# Mutating a nanobody against a DUF4442 protein

Our target was a DUF4442 domain-containing protein from Saprospiraceae.

Target sequence: MAFDRSLAKKLSNPWKFRLWMVKSLPMGLLSGMYIQSLDEQACVVVLKERWWIRNPFGSVFWAVMGMAAELSSGALVFAHAKGRNVKFILVGVEGEFFKKVKGKSYYFCETGSDVLRSIEQIVNPNDTSVVILQVTARDEAGQLLAEFRFRWQLKKPMN

Starting nanobody, numbered sequentially along the chain: QVQLQESGGGLVQAGGSLRLSCAASGSTESPFYMGWYRQAPGKEREQVAGIFRNGTTLYADSVKGRFTISRDNDTVYLQMNSLKPEDTAVYYCAAEIVNRERGGRLDQYWGQGTQVTVSS

Modelled complex:
């Protein structure tokens, strides 16, 4: 009952992830986002700028940034939760935006240990735990573009 | 109290090398991100290089191939090779650390800055 490395490999494979998105997340496919890396500690999502994801001011639309950031935290939760029969749902999001996003951007979630601790705090079946996962958005030089906090609720089913 | 201690700046001839280091202390949280910024006289502070806990690195285009960032726990290093006069600036170490008392926001901390001067 450990981090699902096979799932992490599948999610970070561009062909398998795109095939999954055709059926399961077509908005993600349209955005052009993909998982660059996913391990026990961290997930990095990449978002290429495309004209159809821009807002009227020429920056990447905040909701597309939010979707990429959610994926980075959500993929990390999924890879920890799947092998442990833990269900998860997003219950909150906060964000701050510091600079316009032009070009390629990177979404870093490095809170894998927090996810594991939150799962371990679920003692009884049907109990829940809530974890806040931080995500930063950066350009290729590392300039901070935005910061997000995703509140994920975790639950062990009765079985 | 989070503190960043920088070292390694100085005067060097063009084509030379310097190695900057910065250690973060005073936090129970390991920094998510550590990096280097620089500010030349009359210019805005710019990102030079950064490194995450997972080892992912990012570089400004102006330093790619010449500078290498690395990290050992809460200490970050910047190896600067093939230095040019335009690299002359004050170099600042920065760290981003989770502040659980502020709802999980990332607070940014800065070093005092160290002067790098490249003579021609």
């Amino acid at each position: 009952m450990a981090f699902d490395r096979s799932l992490a490999k599948k999610l970070s494979n561009p062909w398998k992830f795109r095939l999954w998105m055709v059926k399961s997340l077509p908005m993600g496919l349209l955005s052009g986002m993909y998982i660059q890396s996913l391990d026990e500690q961290a997930c990095v999502v990449v978002l290429k700028e495309r004209w159809w994801i821009r807002n009227p001011f020429g920056s990447v639309f905040w909701a597309v940034m939010g979707m990429a950031a959610e994926l980075s935290s959500g993929a990390l939760v999924f890879a920890h939760a799947k092998g442990r029969n833990v269900k998860f749902i997003l219950v909150g999001v906060e964000g701050e935006f510091f600079k316009k996003v032009k070009g390629k951007s990177y979404y870093f979630c490095e809170t894998g240990s927090d996810v594991l601790r939150s799962i371990e705090q679920i003692v009884n079946p049907n109990d829940t735990s809530v974890v806040i996962l931080q995500v930063t958005a950066r350009d290729e030089a590392g300039q901070l573009l935005a910061e997000f906090r995703f509140r994920w609720q975790l639950k062990k089913p009765m079985n | 109290q989070v503190q960043l201690q920088e070292s390694g700046g100085g005067l060097v001839q063009a084509g030379g090398s310097l190695r900057l280091s910065c250690a973060a202390s005073g936090s129970t949280e390991s920094p998510f991100y550590m990096g280097w910024y620089r500010q030349a006289p009359g210019k805005e502070r710019e990102q030079v290089a950064g490194i995450f806990r997972n080892g992912t690195t990012l570089y400004a285009d102006s330093v790619k191939g010449r500078f290498t960032i690395s990290r050992d726990n809460d200490t970050v290093y910047l190896q600067m090779n093939s230095l040019k006069p335009e690299d002359t600036a004050v170099y600042y170490c920065a760290a981003e650390i989770v502040n659980r008392e502020r709802g999980g926001r990332l607070d940014q901390y800065w070093g005092q800055g160290t002067q790098v001067t490249v003579s021609s």

All the structures and binding effects here were model predictions, and experiments might show something different.

## Phe32→Tyr/Arg105→Ser

Per the model, Phe32→Tyr/Arg105→Ser probably impaired recognition of the target severely compared with the starting design, our first reference. In the binder's CDR1, Phe32 had rested against target Thr111 and Gln134, while Arg105 in CDR3 had formed a salt bridge with the target's Glu96. Serine could not supply that charge, but the variant could not be placed reliably, and either mutation may have been responsible.

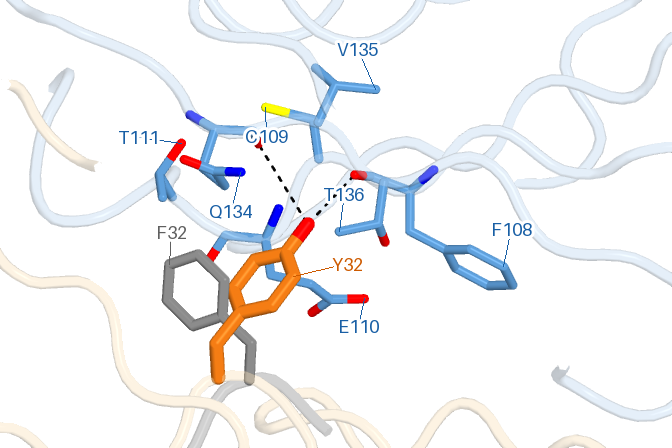
Phe32→Tyr is shown near target Thr111 and Gln134, with the old side chain gray, the new one orange and target residues blue. Throughout, dashed lines are the polar contacts of just the one model drawn; some don't hold up in repeat predictions, and the text doesn't count them.

## Phe52→Leu/Thr56→Glu

The Phe52→Leu/Thr56→Glu variant was predicted to lose much of its affinity. Both original CDR2 residues had leaned on target Phe108, with Phe52 also reaching Glu110 and Arg138. The model found no convincing arrangement afterward. Perhaps leucine fitted poorly, or a new negative charge was unwelcome beside an aromatic ring.

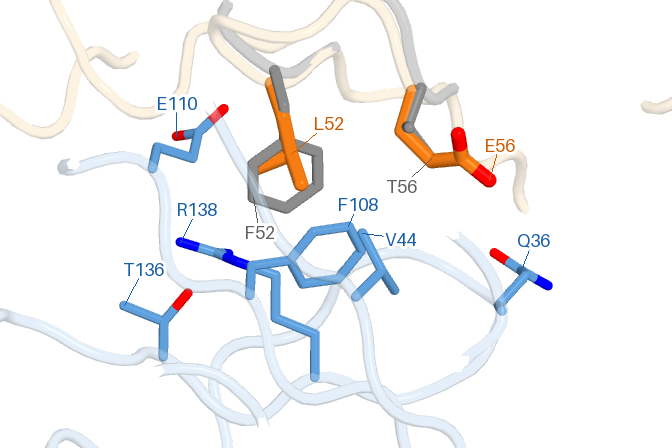
Phe52→Leu/Thr56→Glu is overlaid on the earlier pose near target Phe108, Glu110 and Arg138.

## Gly104→Ala/Leu106→Phe

Under Gly104→Ala/Leu106→Phe, computed affinity went down sharply. These CDR3 residues had used their backbones to hydrogen-bond to target strands, Gly104 to Gln134 and Leu106 to Glu147. Such bonds need a close approach, which larger side chains may have obstructed, though the variant's placement was too uncertain to tell.

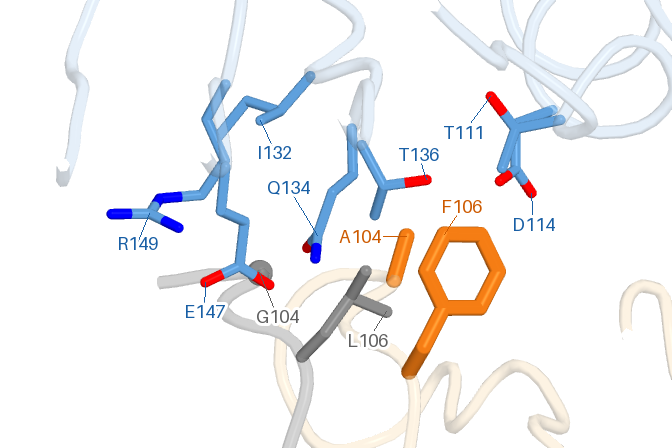
Gly104→Ala/Leu106→Phe is shown with target Gln134, Thr136 and Glu147.

## Arg105→Leu/Leu106→Asp

Predicted binding, given Arg105→Leu/Leu106→Asp, dropped steeply, and no dependable complex emerged. Think about the charges here. The binder gave up the arginine that had paired with target Glu96, and gained an aspartate where leucine had lain against target Glu147. Both changes plausibly suited this acidic stretch poorly.

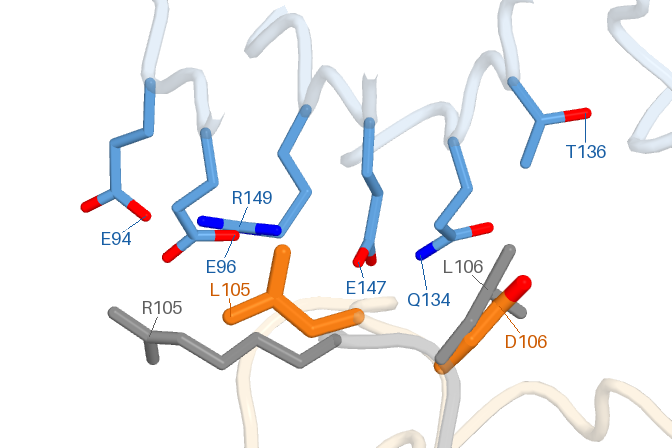
Arg105→Leu/Leu106→Asp is overlaid on the earlier pose beside target Glu96, Glu147 and Arg149.

## Arg53→Ser/Leu106→Tyr

According to the model, Arg53→Ser/Leu106→Tyr probably weakened recognition greatly. Binder Arg53, in CDR2, had hydrogen-bonded to target Glu110 through both backbone and side chain. Serine may have been too short to stand in, or tyrosine too bulky beside target Glu147. Without a trustworthy structure, these explanations remained guesses.

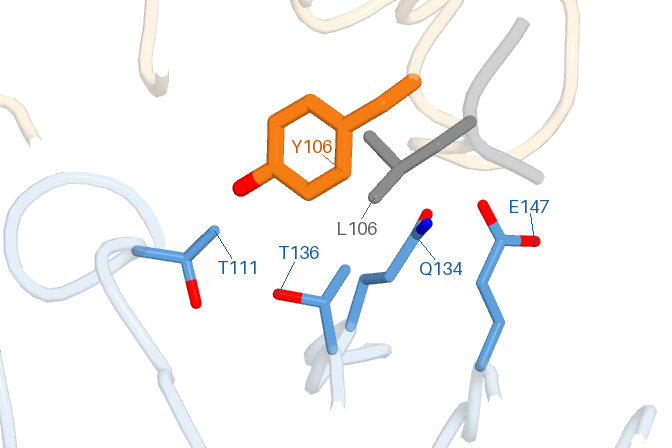
Leu106→Tyr is shown near target Gln134, Thr136 and Glu147.

## Tyr59→Phe/Arg105→Leu

The Tyr59→Phe/Arg105→Leu variant was expected to suffer a large loss of affinity, and its position on the target was unresolved. Binder Tyr59, in CDR2, had only grazed target Glu140 and Ala141. Losing the salt bridge from Arg105 therefore seemed the likelier cause, although this pair could not establish it.

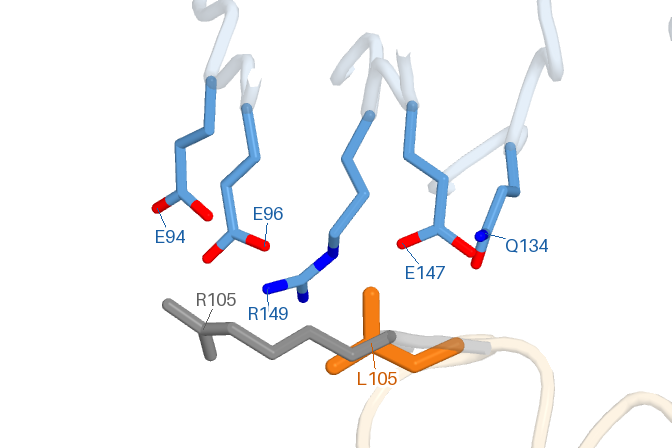
Arg105→Leu is shown with target Glu94, Glu96 and Arg149.

## Tyr59→Phe/Glu96→Arg

With Tyr59→Phe/Glu96→Arg, modelled affinity fell a long way. This time we mean the binder's own Glu96, in CDR3, which had formed a salt bridge with target Arg138. No reliable complex was obtained, but arginine facing arginine would be expected to repel, probably a greater disturbance than removing the peripheral hydroxyl of Tyr59.

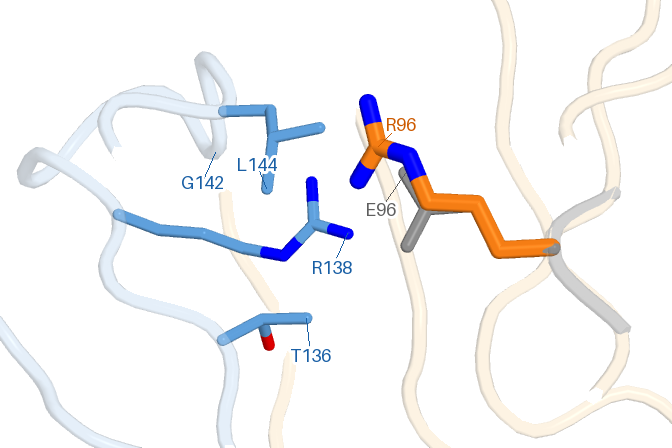
Glu96→Arg is overlaid on the earlier pose near target Arg138 and Leu144.

## Leu58→Met/Tyr59→Leu

Predicted binding, given Leu58→Met/Tyr59→Leu, rose, and this variant became the reference. In CDR2, Leu58 had contacted target Phe108, Arg138, Glu140 and Gly142. Methionine kept the last three and traded Phe108 for Tyr106, so its longer, flexible chain may have fitted this surface better. Binder Leu59 only skimmed the target, as tyrosine had, while binder Asn54 lost its packing against target Ala42.

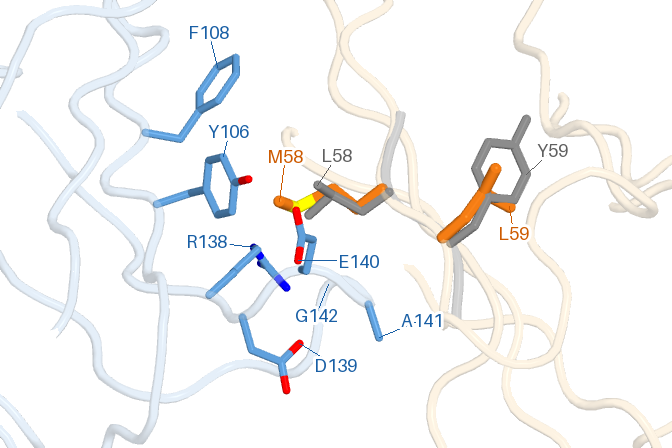
Leu58→Met/Tyr59→Leu is shown with target Tyr106, Phe108, Arg138 and Glu140.

## Asn54→Met/Gly104→Leu

Per the model, Asn54→Met/Gly104→Leu probably damaged recognition badly, leaving no credible placement. Binder Asn54, in CDR2, had been only lightly touching target Ala42 and Glu110, whereas the backbone of Gly104 had bonded to Gln134. As with alanine earlier, a side chain at 104 may have crowded the loop, but neither substitution was tested alone.

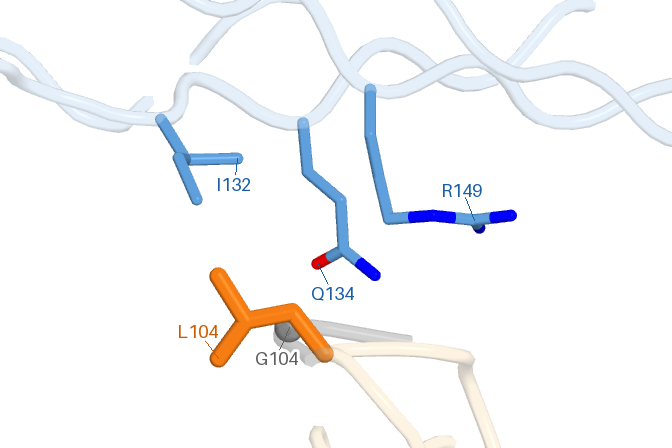
Gly104→Leu is shown beside target Ile132, Gln134 and Arg149.

## Leu106→Asp

The Leu106→Asp variant was predicted to lose affinity. Binder Leu106 had lain against target Glu147 and hydrogen-bonded to it through the backbone. Aspartate instead formed a salt bridge with target Arg138, and the nanobody sat differently. Notice that gaining a salt bridge apparently did not make up for what leucine had provided.

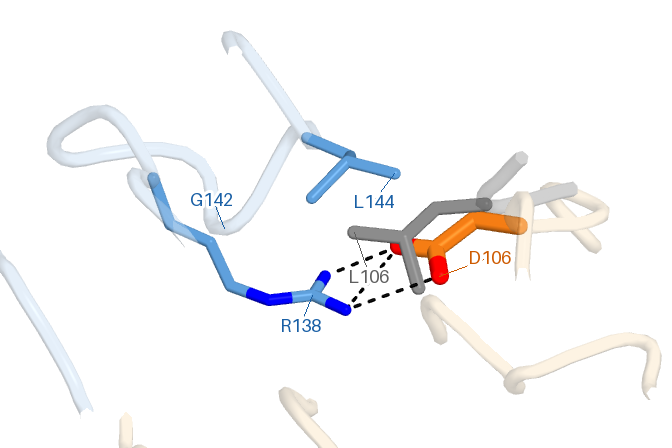
Leu106→Asp is shown near target Arg138, Gly142 and Leu144, with the old binder overlaid on the new pose.

## Leu106→Lys

Under Leu106→Lys, computed affinity went down drastically. You might have expected lysine to pair with target Glu147, yet the model could not settle on a complex. Target Arg138 was also nearby and may have opposed it. With both charges faring poorly alone, and aromatics in pairs, this position seemed to favor a medium-sized aliphatic side chain.

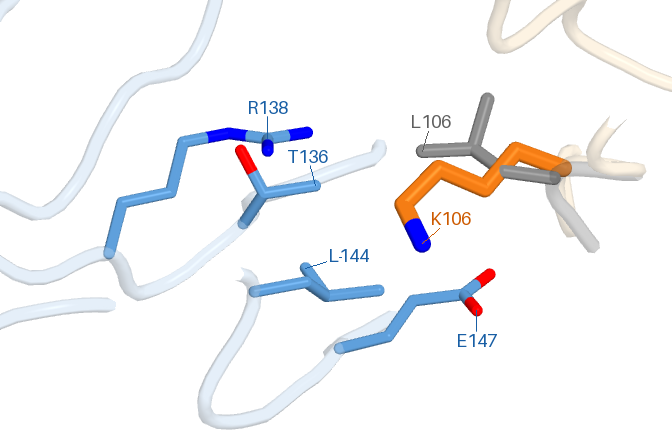
Leu106→Lys is overlaid on the earlier pose near target Arg138, Leu144 and Glu147.

## Leu59→Tyr

Predicted binding, given Leu59→Tyr, stayed about level, and the reference kept its leucine. Either side chain merely brushed target Glu140 and Ala141. This variant differed from the starting design only by Leu58→Met, so it pointed to the methionine as the source of the earlier gain.

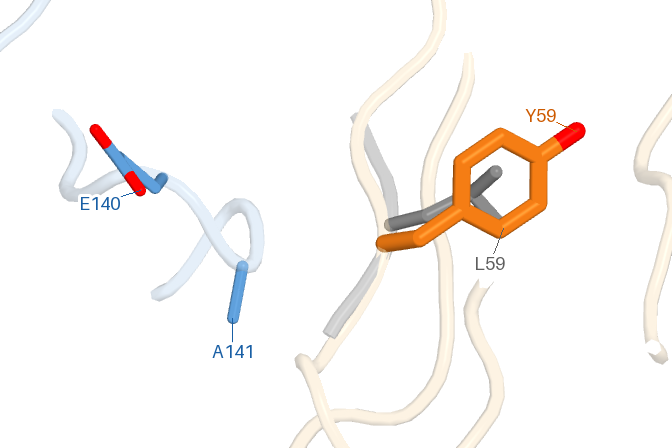
Leu59→Tyr is shown beside target Glu140 and Ala141.

## Arg53→Leu/Glu96→Lys

In the model, Arg53→Leu/Glu96→Lys probably impaired recognition profoundly. The reference had salt bridges from binder Arg53 to target Glu110 and from binder Glu96 to target Arg138. Leucine removed the charge needed for the former, and lysine reversed it for the latter. Either could explain why the variant found no well-defined position.

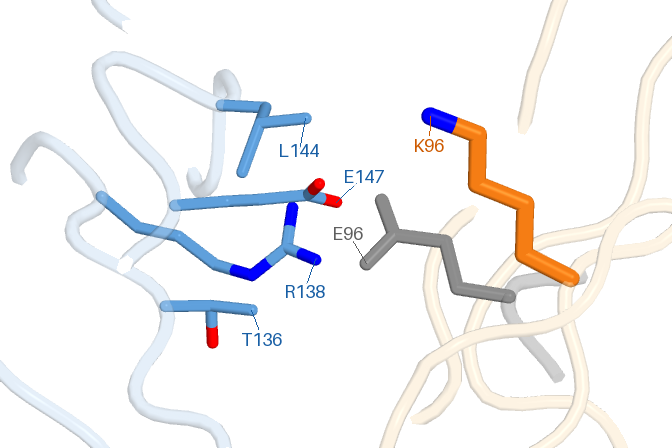
Glu96→Lys is shown with target Thr136, Arg138 and Glu147.

## Arg100→Tyr/Arg105→Trp

The Arg100→Tyr/Arg105→Trp variant was expected to lose a great deal of affinity. In CDR3, Arg100 had formed a salt bridge with Asp114 on a target helix, which tyrosine hardly reached. Trp105 gave up the bridge to target Glu96 and spread over Glu94, Gly95, Glu147, Phe148 and Arg149, while the backbone of binder Gly103 gained a hydrogen bond to Arg149. Broader contact apparently could not replace the charge pairing.

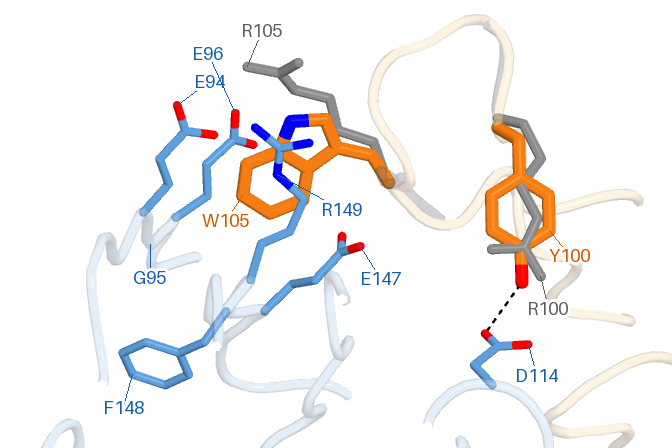
Arg100→Tyr/Arg105→Trp is shown with target Glu94, Glu96, Asp114 and Arg149.

## Ile97→Thr/Val98→Ile

Under Ile97→Thr/Val98→Ile, predicted affinity went up, and both CDR3 mutations entered the reference. Ile97 had made no consistent target contact, and threonine just reached target Gln134, which Ile98 pressed against as valine had. Binder Leu106 gained contact with target Leu144. However, Phe32's contact and Gly104's hydrogen bond with Gln134 disappeared, as did Arg53's salt bridge to Glu110. The contacts did not clearly explain the gain.

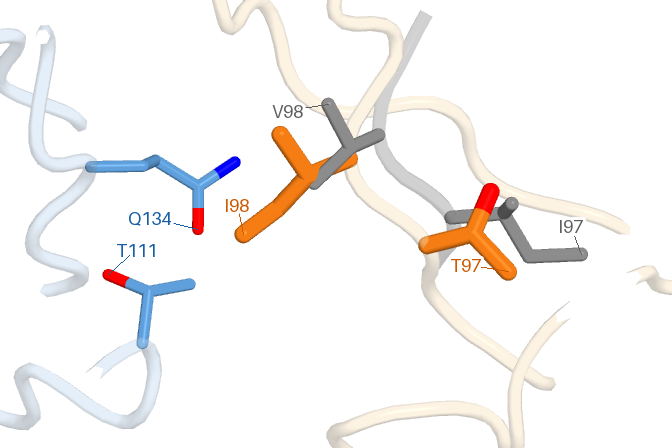
Ile97→Thr/Val98→Ile is shown near target Thr111 and Gln134.

## Tyr33→His/Met58→Lys

Computed binding, given Tyr33→His/Met58→Lys, dropped markedly. In CDR1, histidine retained Tyr33's contact with target Arg138 but lost its hydrogen bond to the Gly142 backbone. Lys58 lost the contacts methionine had in the reference with target Phe108 and Arg138, perhaps because of its positive charge. In the framework, binder Gln47 gained a hydrogen bond to the target's Gln143 backbone, while binder Lys64 lost a salt bridge to Glu140.

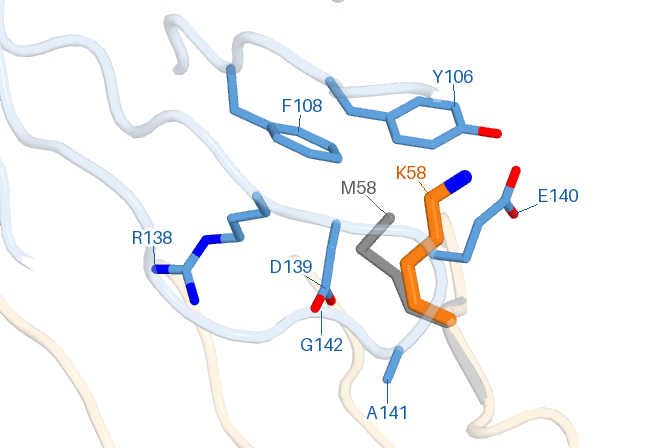
Met58→Lys is shown with target Tyr106, Phe108, Arg138 and Glu140.

## Phe52→Met

Per the model, Phe52→Met probably enhanced recognition, and it was carried forward. Methionine touched the same target residues, Phe108, Glu110 and Arg138. Elsewhere, the backbones of binder Asn54 and Gly104 gained hydrogen bonds to target Glu110 and Gln134, respectively. Tyr33's bond to Gly142 was lost, along with Met58's contact with Tyr106 and Leu106's with Leu144. An unbranched, flexible chain may have let the loops settle better than a rigid ring or the branched leucine tried earlier in a pair.

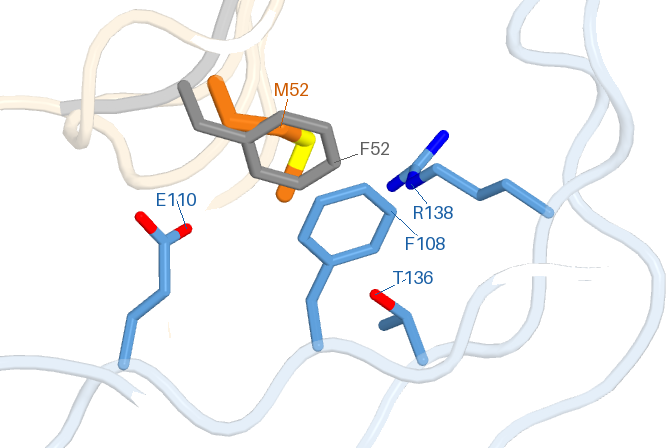
Phe52→Met is shown with target Phe108, Glu110 and Arg138.

## Asn54→Arg/Glu96→Trp

The Asn54→Arg/Glu96→Trp variant was predicted to lose affinity heavily and could not be positioned with any certainty. The backbone of binder Asn54 had bonded to target Glu110, and arginine might have disturbed that turn. Tryptophan, meanwhile, could not preserve the salt bridge to target Arg138, echoing the other replacements of binder Glu96.

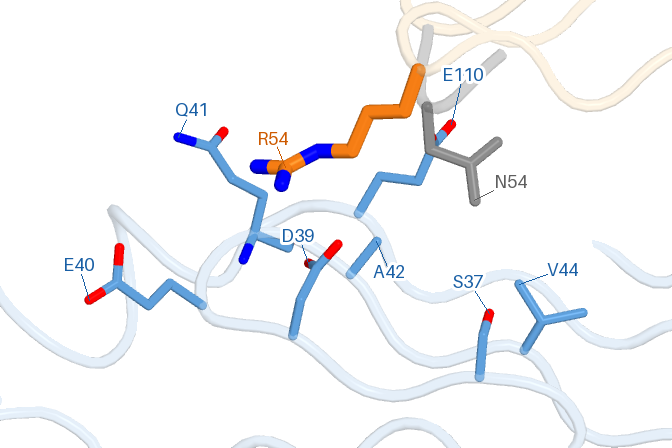
Asn54→Arg is overlaid on the earlier pose near target Glu40, Ala42 and Glu110.

## What the predictions favored

The best design overall carried Phe52→Met/Leu58→Met/Tyr59→Leu/Ile97→Thr/Val98→Ile. It had a confidently modelled interface and was predicted to bind far better than the starting nanobody.

Final sequence: QVQLQESGGGLVQAGGSLRLSCAASGSTESPFYMGWYRQAPGKEREQVAGIMRNGTTMLADSVKGRFTISRDNDTVYLQMNSLKPEDTAVYYCAAETINRERGGRLDQYWGQGTQVTVSS

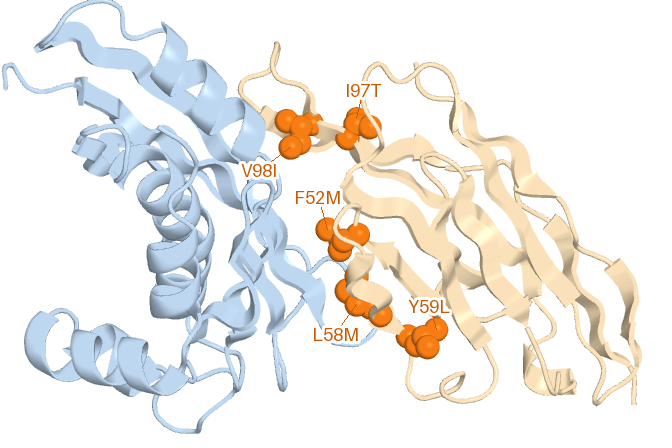
The whole final complex is shown with the target pale blue, the binder pale orange and side chains that differ from the start as orange spheres.

So what did this target want from a binder? Around target Phe108 and Arg138, the predictions favored flexible, nonpolar side chains, specifically methionine at binder positions 52 and 58. Position 59 accepted leucine or tyrosine, and in the final design its backbone bonded to that of target Glu140, which also paired with binder Lys64. Near target Gln134, Thr97 and Ile98 were favored together.

The predictions also favored keeping complementary charges: binder Glu96 opposite target Arg138, Arg100 opposite Asp114, and Arg105 beside the target's glutamates, finally pairing with Glu94. They favored retaining binder Tyr33 against target Arg138, Arg53 and Asn54 at Glu110, and Gly104 close to Gln134. Those residues were only changed in pairs, so their individual importance remained an inference.

The clearest thing to avoid was a charge at binder position 106, where leucine against target Glu147 was preferred. With less certainty, the predictions also argued against aromatics there, any side chain at 104, charges at 56 or 58, and giving up the binder's salt bridges in exchange for bulk.